The target is a bacterial hydrolase, and the chain considered here may be a single domain of the full protein.

Target sequence: MINQDSKIIAVDFDGTIVEDKYPDIGKPMLFAFDTLRKLQEDGHRLILWTYRYGSKLQEAVDFCAENGVEFYAVNCSFTEEEFNMKTASRKINADLFIDDRNIGGFPGWGQVYHMISGESPDNESAGKPVKTKKKKGLFRF

The site combines a loop bearing the target's Pro28, Leu30 and Phe31 with neighbouring helices. These supply charged side chains, including Asp34, Arg37 and Lys38, and a surface around Gly110 and Tyr113. The binder is a 67-residue minibinder with three helices.

Starting sequence: QNLSPAERRREARKILEEDLEALGVPEEEATPADFFISLVLLRDELRNPAAKRRRRRFARRQRRRRQ

The two are predicted to dock like this:
């Protein structure tokens, strides 16, 4: 049974999970794999949605698997989907898209988790966690 | 294990600082949301020691590949 809070989340690779060093694999972005693993543990399904193809796509898939992230589907809406312009859309069917080219920019993996989970800091962690809290609206819950 | 709020903040800060160092990310680039997720990760590790071991194993793999 699908949890009503569960989302299908499309995630880009270069510039989002890792620094963009295409065709090479760059360094992981801060908390990228921790967040992705946590999202999967929370019941979400992840789709890898990337411009990579061929051997370079397989390298990205393998790299993520080595970091504990295995995708529900890769560059398609579900495993074994075959693209056919007469019967399917090129746009994959996902609830959310995480990409460094979002109009507002990539907000960072911590903010992504906060936005998807709806969790907020509570009074048990109420010490001022950061000195750079100049934009209160960013963490107003 | 029953950490005080101050102890939780200190331990979550360690998680954040270790990841920043391992990835070569300057501390000033970390955001309040990065600290928030470090608190979430700490919570999971306190509830399940295996989660801490899994996370540490992946961190070692990332460091080896960067070197």
């Amino acid at each position: 049974m699908i949890n009503q809070d569960s989302k299908i989340i499309a995630v880009d690779f270069d510039g989002t999970i890792v620094e963009d060093k295409y065709p090479d694999i760059g360094k992981p972005m801060l908390f990228a794999f921790d967040t992705l693993r946590k999202l999967q543990e929370d019941g979400h399904r992840l789709i890898l949605w990337t411009y990579r193809y061929g051997s370079k796509l397989q390298e990205a898939v393998d790299f993520c698997a080595e970091n504990g992230v295995e995708f529900y589907a890769v560059n398609c809406s579900f495993t074994e989907e075959e693209f056919n312009m007469k019967t399917a859309s090129r746009k994959i069917n996902a609830d959310l898209f995480i990409d460094d080219r979002n109009i507002g920019g990539f907000p960072g993996w911590g903010q992504v988790y906060h936005m998807i989970s709806g969790e907020s800091p509570d009074n048990e962690s109420a010490g001022k966690p950061v000195k750079t809290k100049k934009k209160k609206g960013l963490f107003r819950f | 294990q029953n950490l005080s709020p101050a102890e939780r903040r200190r331990e979550a800060r360690k998680i954040l600082e270790e990841d920043l160092e391992a990835l070569g990310v300057p501390e000033e680039e970390a955001t309040p949301a990065d600290f928030f997720i470090s608190l979430v990760l700490l919570r999971d590790e306190l509830r399940n020691p295996a989660a801490k071991r899994r996370r540490r194993r992946f961190a070692r793999r990332q460091r080896r590949r960067r070197q």

All structures and binding effects described here are computed, and experiments would be needed to confirm them. Each step mutates the parent, meaning the best design so far, and mutated positions always belong to the binder.

## Step 1: Ala30

With valine in place of Ala30, the binder is expected to bind more tightly. Neither residue makes lasting contact with the target from this loop, so the benefit is presumably indirect. Elsewhere, binder Ser38 and Arg54 settle against target Phe31 and Arg37 respectively, while binder Arg55 loses its salt bridge to target Asp34. Val30 is carried forward.

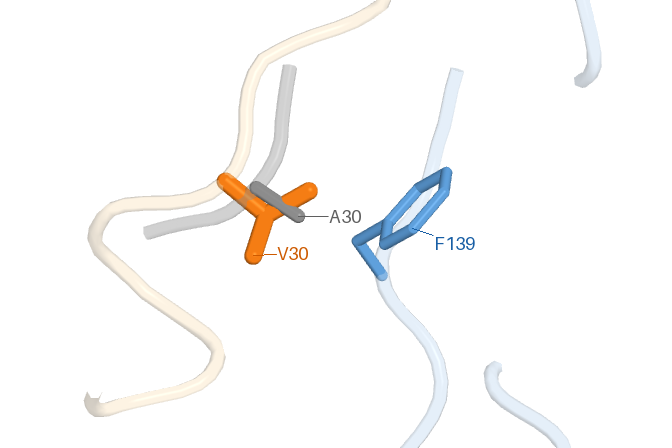
Valine (orange, as for all new side chains) in place of Ala30 (gray, as for all old ones), with target Phe139 (blue). Each close-up shows one of several predicted models, with close polar atoms joined by dashes; the text goes by what most predictions agree on, which may be fewer bonds.

## Step 2: Pro32 and Phe35

Substituting alanine for Pro32 and leucine for Phe35 is predicted to reduce affinity for the target. Both original residues, in helix 2, rest against target Phe141, whereas their replacements only graze target Asn123 in a shifted pose. Losing two rings from an aromatic partner may explain the decline, although the mutations cannot be judged separately. The parent is retained.

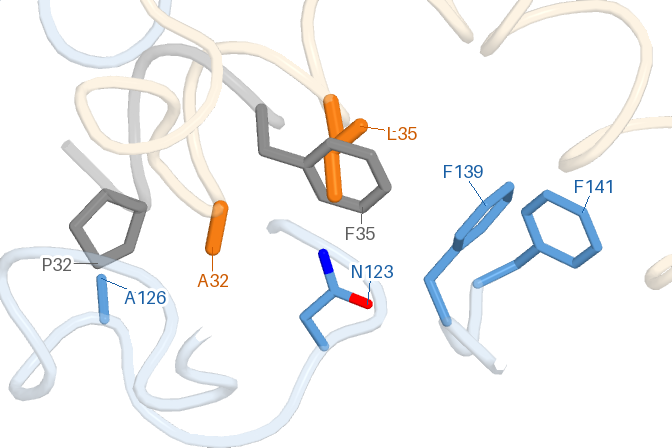
Alanine and leucine in place of Pro32 and Phe35, with target Asn123 and Phe141.

## Step 3: Leu16

Following the introduction of isoleucine in place of Leu16, the modelled complex shows greatly impaired binding. Leu16 reaches from helix 1 to target Phe31, but the variant cannot be placed reliably. Since the side chains are equal in size, shape probably matters: isoleucine branches nearer the backbone and suits helices less well. Leucine stays.

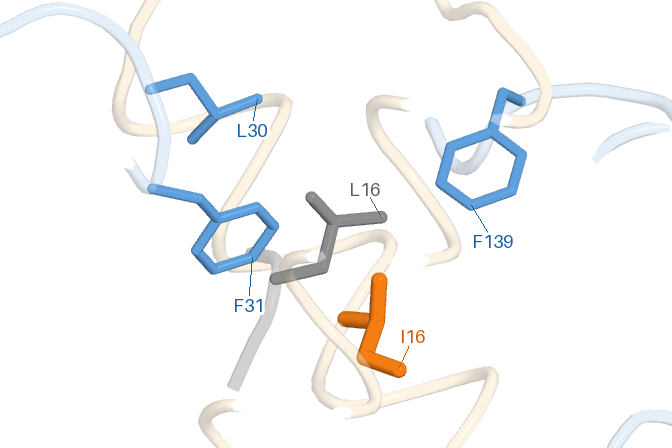
Isoleucine in place of Leu16, overlaid on the parent's pose, with target Leu30 and Phe31.

## Step 4: Leu23

If we introduce proline in place of Leu23, we see far looser predicted binding. This helix 1 leucine covers target Pro28 and Leu30 and makes a backbone hydrogen bond with target Lys27. No dependable binding mode remains with proline, which lacks an amide hydrogen and probably distorts the helix. The mutation is discarded.

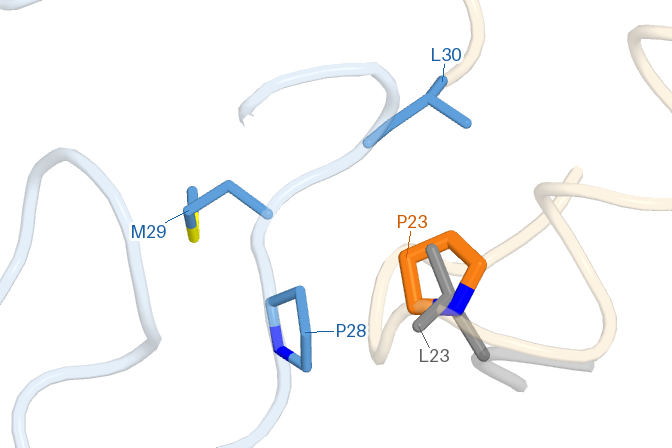
Proline in place of Leu23, with target Pro28, Met29 and Leu30.

## Step 5: Glu27

With proline in place of Glu27, the binder is expected to bind much less tightly. This loop position has no persistent target contact before or after. Nevertheless the binder moves, separating its Phe36 from target His114 and its Arg54 from target Arg37. Proline may restrict the loop and so misalign the helices. Glu27 is kept.

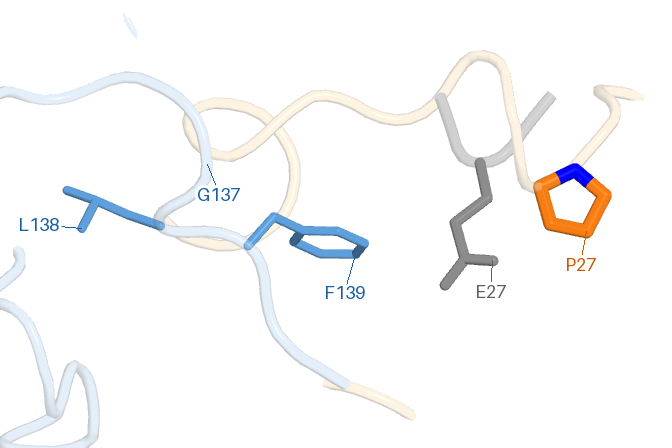
Proline in place of Glu27, with target Gly137, Leu138 and Phe139.

## Step 6: Phe58

Tyrosine in place of Phe58 is roughly neutral with respect to predicted affinity. The new ring in helix 3 preserves contact with target Pro28 and Asn67 and also reaches target Phe33. The site seems to accommodate the added hydroxyl without rewarding it, and the parent is unchanged.

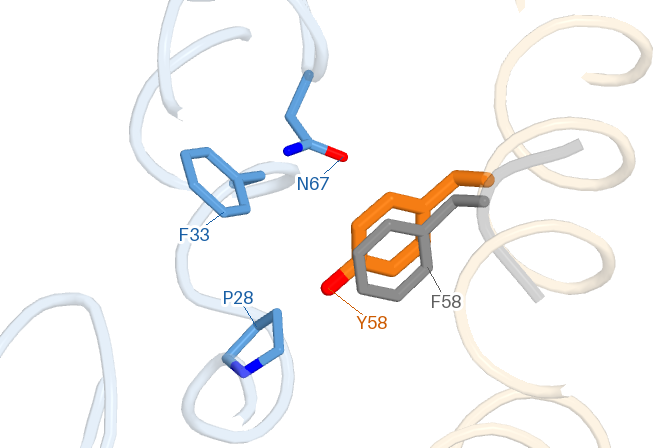
Tyrosine in place of Phe58, with target Pro28, Phe33 and Asn67.

## Step 7: Phe58 again

Following mutation to isoleucine in place of Phe58, the complex shows severely impaired binding in the prediction. Isoleucine still meets target Asn67 but exchanges target Pro28 for Arg37 as the pose changes. Alongside the tolerance of tyrosine, this suggests that a flat aromatic ring suits the surface at Pro28. Phenylalanine remains.

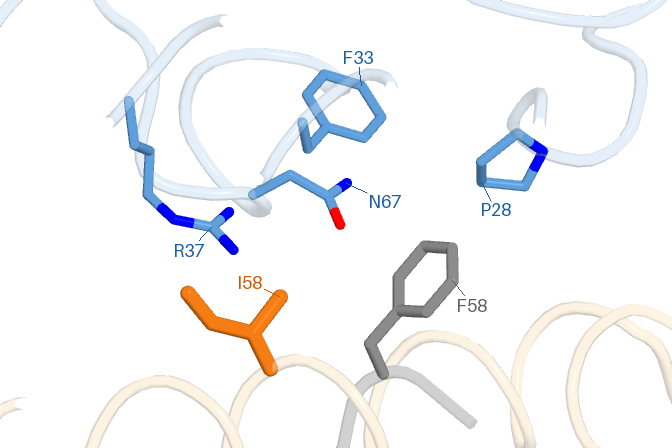
Isoleucine in place of Phe58, with target Pro28, Arg37 and Asn67.

## Step 8: Arg13 and Arg61

If we put tryptophan in place of Arg13 and asparagine in place of Arg61, we expect much looser binding. In helix 1, tryptophan finds target Pro129, where arginine had no stable partner. In helix 3, the shorter asparagine loses the hydrogen bond to target Asn67 and merely brushes target Glu66. The binder shifts, and either mutation could be responsible. Neither is kept.

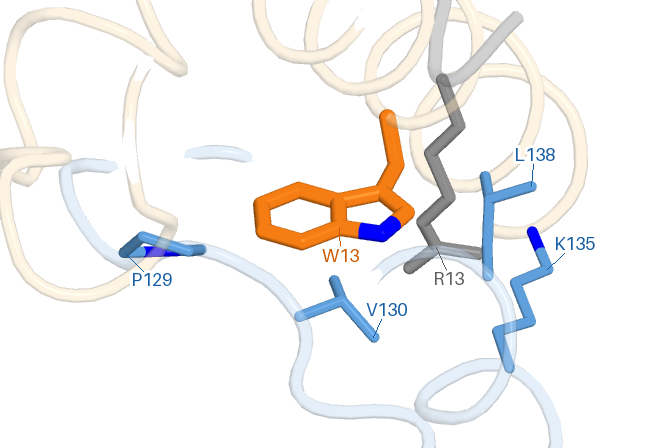
Tryptophan in place of Arg13, with target Pro129, Val130, Lys135 and Leu138.

## Step 9: Arg9 and Leu16

With tyrosine in place of Arg9 and valine in place of Leu16, the binder is expected to bind far less tightly. The original helix 1 residues touch target Gly127 and Phe31 respectively, while the variant has no well-defined position. This agrees with step 3 in disfavouring branching near the backbone at position 16, though tyrosine may contribute. The parent stands.

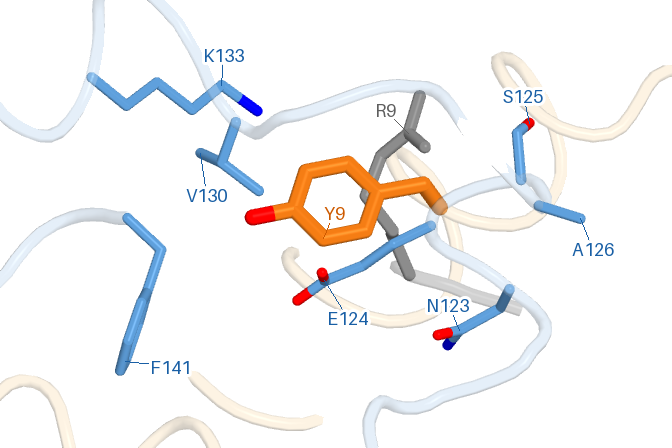
Tyrosine in place of Arg9, with target Asn123 to Ala126.

## Step 10: Arg9 and Val40

Valine in place of Arg9, together with alanine in place of Val40, sharply reduces computed affinity. In the parent, Arg9 lies against target Gly127, and Val40 in helix 2 against target Tyr113. No reliable complex emerges for the variant. Alanine may be too small to cover the tyrosine, but the loss of Arg9, shared with step 9, could also matter. Both mutations are dropped.

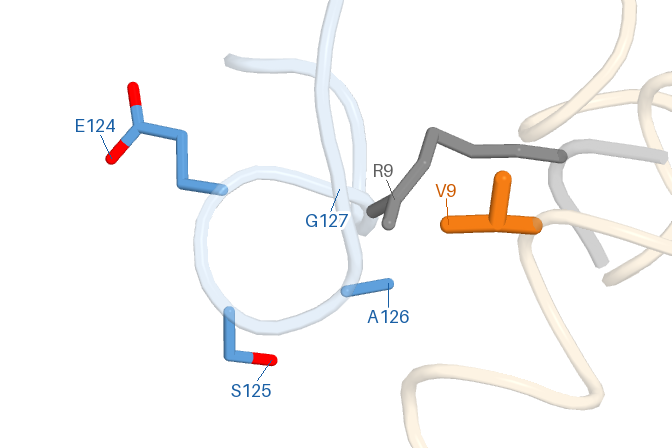
Valine in place of Arg9, with target Glu124 to Gly127.

## Step 11: Arg61 and Arg65

Following the introduction of histidine in place of Arg61 and serine in place of Arg65, the modelled complex shows impaired binding. Histidine leans on target Glu66 instead of hydrogen bonding to target Asn67. Serine loses a hydrogen bond to the backbone of target Ile25 and scarcely reaches target Phe63. The reach of one or both helix 3 arginines appears useful, and both are retained.

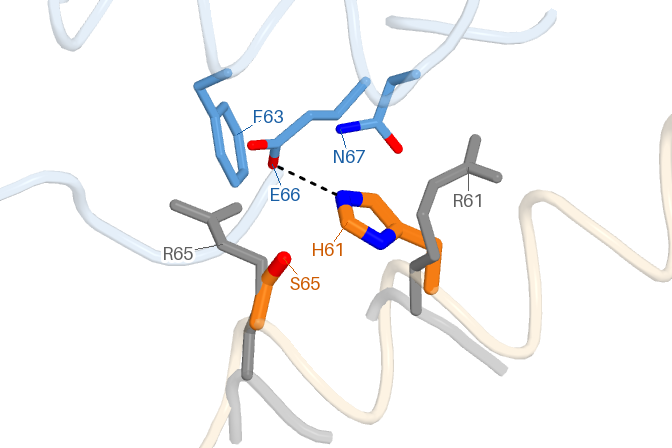
Histidine and serine in place of Arg61 and Arg65, with the parent overlaid on the new pose and target Phe63, Glu66 and Asn67.

## Step 12: Gly24

If we introduce isoleucine in place of Gly24, predicted binding becomes far looser. This loop glycine only skims target Lys27, yet its replacement leaves the binder's placement uncertain. Glycine probably permits a turn after helix 1 that a bulky, branched residue cannot easily adopt. The mutation is set aside.

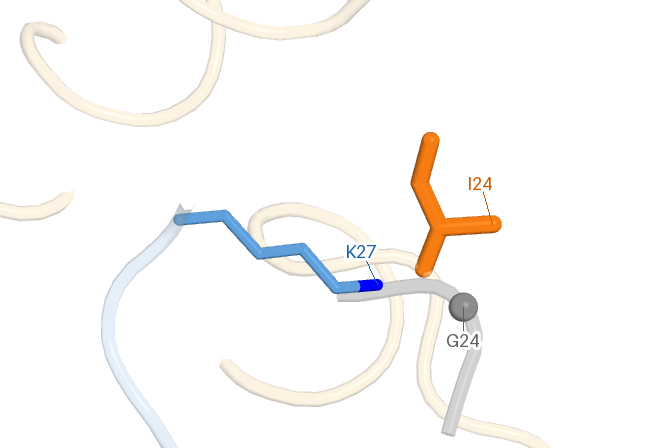
Isoleucine in place of Gly24, with target Lys27.

## Step 13: Leu39 and Arg65

With tyrosine in place of Leu39 and lysine in place of Arg65, the binder is expected to bind more tightly. In helix 2, leucine makes only glancing contact with target Ser125 and Ala126, whereas the larger tyrosine lies against target Glu124 and Ser125. Lysine gives up the hydrogen bond to target Ile25 and most contact with target Phe63, while binder Arg55 regains its salt bridge to target Asp34. The individual contributions are unresolved, and both mutations enter the parent.

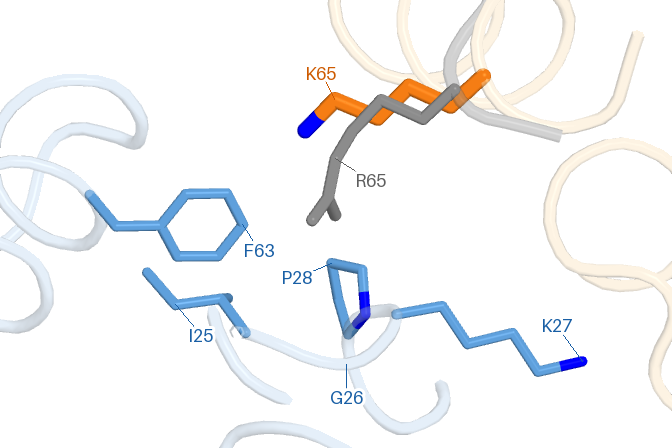
Lysine in place of Arg65, with target Ile25, Pro28 and Phe63.

## Step 14: Tyr39 and Val40

Leucine in place of Tyr39, combined with methionine in place of Val40, is about neutral for predicted affinity. Leucine loses contact with target Glu124 and Ser125, while methionine, like valine, meets target Lys38 and Tyr113. The pose moves, and binder Arg43 loses its salt bridge to target Glu119. Methionine may offset these losses, or Tyr39 may contribute little. The parent keeps Tyr39 and Val40.

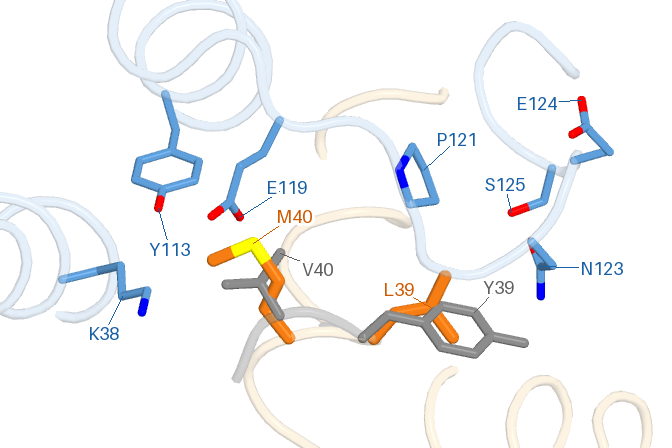
Leucine and methionine in place of Tyr39 and Val40, with target Lys38, Tyr113, Glu124 and Ser125.

## Step 15: Glu29 and Arg54

Following mutation to proline in place of Glu29 and phenylalanine in place of Arg54, the complex shows greatly impaired computed binding. Glu29 is a loop residue without a regular target partner, and Arg54 in helix 3 lies against target Arg37 despite their like charges. The variant yields no trustworthy pose, so its contacts offer no explanation, although the loop proline recalls step 5. Neither mutation is adopted.

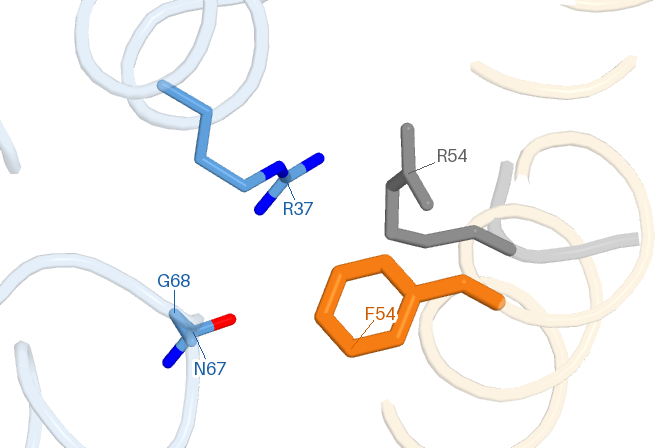
Phenylalanine in place of Arg54, with target Arg37, Asn67 and Gly68.

## Step 16: binder Asp34

If we introduce tyrosine in place of the binder's Asp34, we see much looser predicted binding. This helix 2 aspartate touches target Leu30 and hydrogen bonds to the backbone of target Gly110. The variant cannot be positioned with confidence, plausibly because the ring crowds a space suited to a short hydrogen bond acceptor. Aspartate stays.

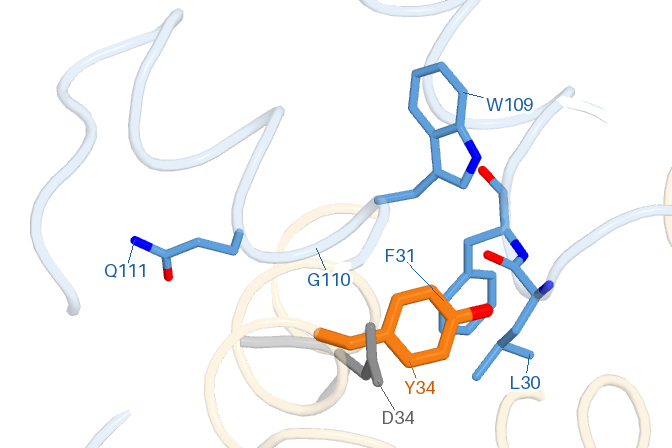
Tyrosine in place of binder Asp34, overlaid on the parent's pose, with target Leu30, Phe31 and Gly110.

## Step 17: Asp19

With tyrosine in place of Asp19, the binder is expected to bind more tightly. The helix 1 aspartate touches target Phe31 but holds a negative charge near target Asp34. Tyrosine lies across target Leu30, Phe31 and Asp34 and hydrogen bonds to the last. Relief of repulsion, broader packing and the new bond apparently outweigh losses elsewhere, including the salt bridge from binder Arg55. Tyr19 is carried forward.

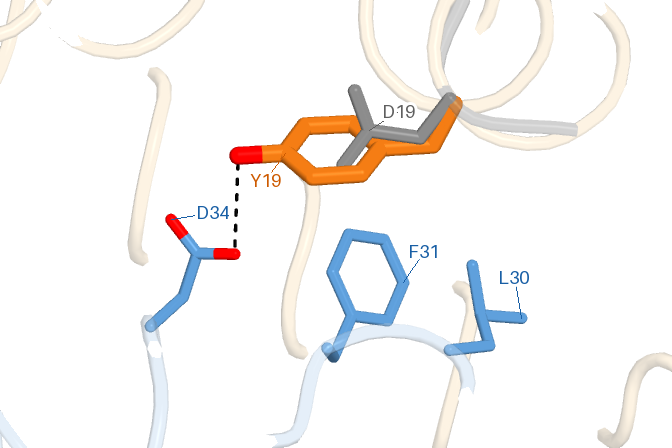
Tyrosine in place of Asp19, with the parent overlaid on the new pose and target Leu30, Phe31 and Asp34.

## Step 18: Ser38

Alanine in place of Ser38 is essentially neutral with respect to computed affinity. Either small residue in helix 2 only grazes target Phe31, suggesting that the hydroxyl is dispensable. Binder helix 1 gains contacts with target Glu124, while binder Asp34 loses its hydrogen bond to target Gly110. The parent retains serine.

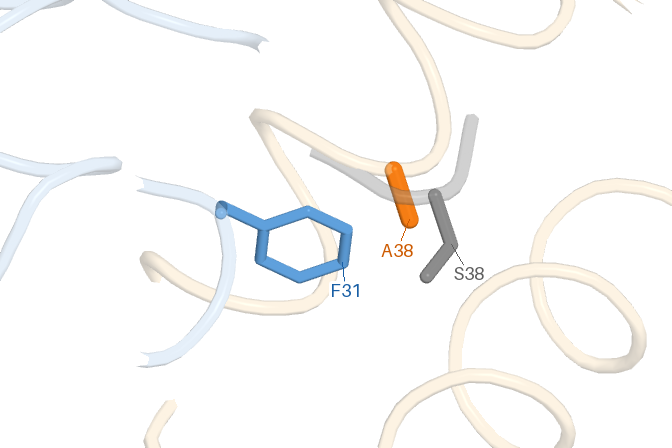
Alanine in place of Ser38, with target Phe31.

## Step 19: Ser38 and Arg43

Following the introduction of glutamate in place of Ser38 and glycine in place of Arg43, the modelled complex shows severely impaired binding. No convincing pose is found. Glutamate would bring bulk and charge beside target Phe31, while glycine removes a salt bridge to target Glu119 and may destabilise helix 2. Either could account for the result, and neither is kept.

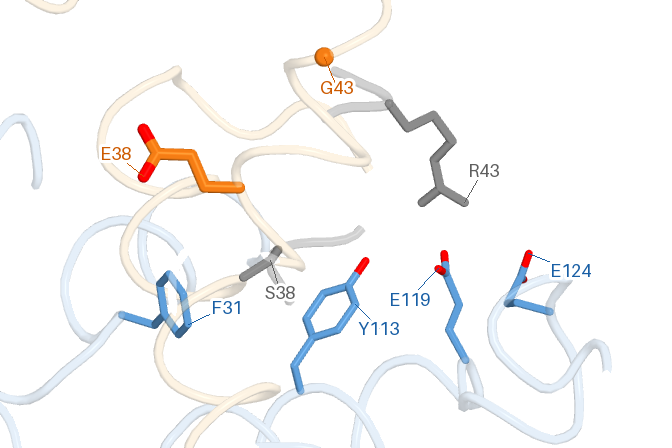
Glutamate and glycine in place of Ser38 and Arg43, overlaid on the parent's pose, with target Phe31 and Glu119.

## The resulting design

The best design is the one from step 17, carrying Tyr19, Val30, Tyr39 and Lys65. It is predicted to bind far better than the starting design, with a confidently modelled interface.

Final sequence: QNLSPAERRREARKILEEYLEALGVPEEEVTPADFFISYVLLRDELRNPAAKRRRRRFARRQRRKRQ

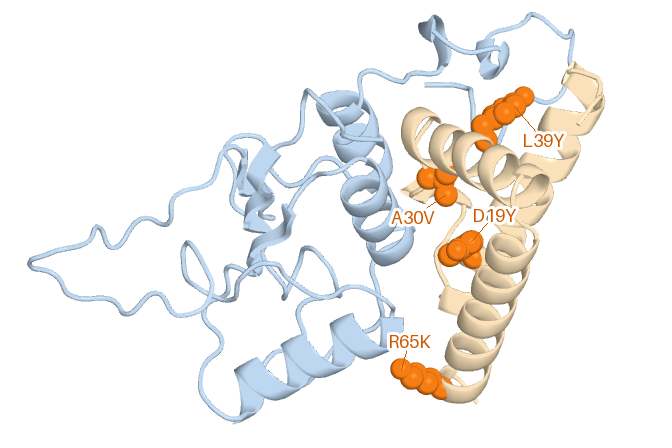
The final complex, with the target pale blue, the binder pale orange and side chains that differ from the start as orange spheres.

The predictions favour a binder that surrounds target Pro28, Leu30 and Phe31 with nonpolar side chains, here Leu16, Leu20, Leu23, Ile37 and Leu41. At binder position 19 they prefer tyrosine, which extends this packing and hydrogen bonds to target Asp34, over a negative charge. In helix 2, the favoured arrangement has a short aspartate at 34 facing target Gly110, a small residue at 38, a hydrophobic one at 40 against target Tyr113, and Arg43 and Asp44 paired with target Glu119 and Lys38. Helix 3 is best served by an aromatic ring at 58 and probably a long hydrogen bond donor at 61. Val30 helps without direct contact, while Tyr39 and Lys65 are supported only as a pair.

The predictions argue against branching near the backbone at binder positions 16 and 58, a bulky ring at 34, and proline at 23. They also favour leaving the loop after helix 1 free to turn, by keeping Gly24 and avoiding proline at 27, even though that loop hardly meets the target.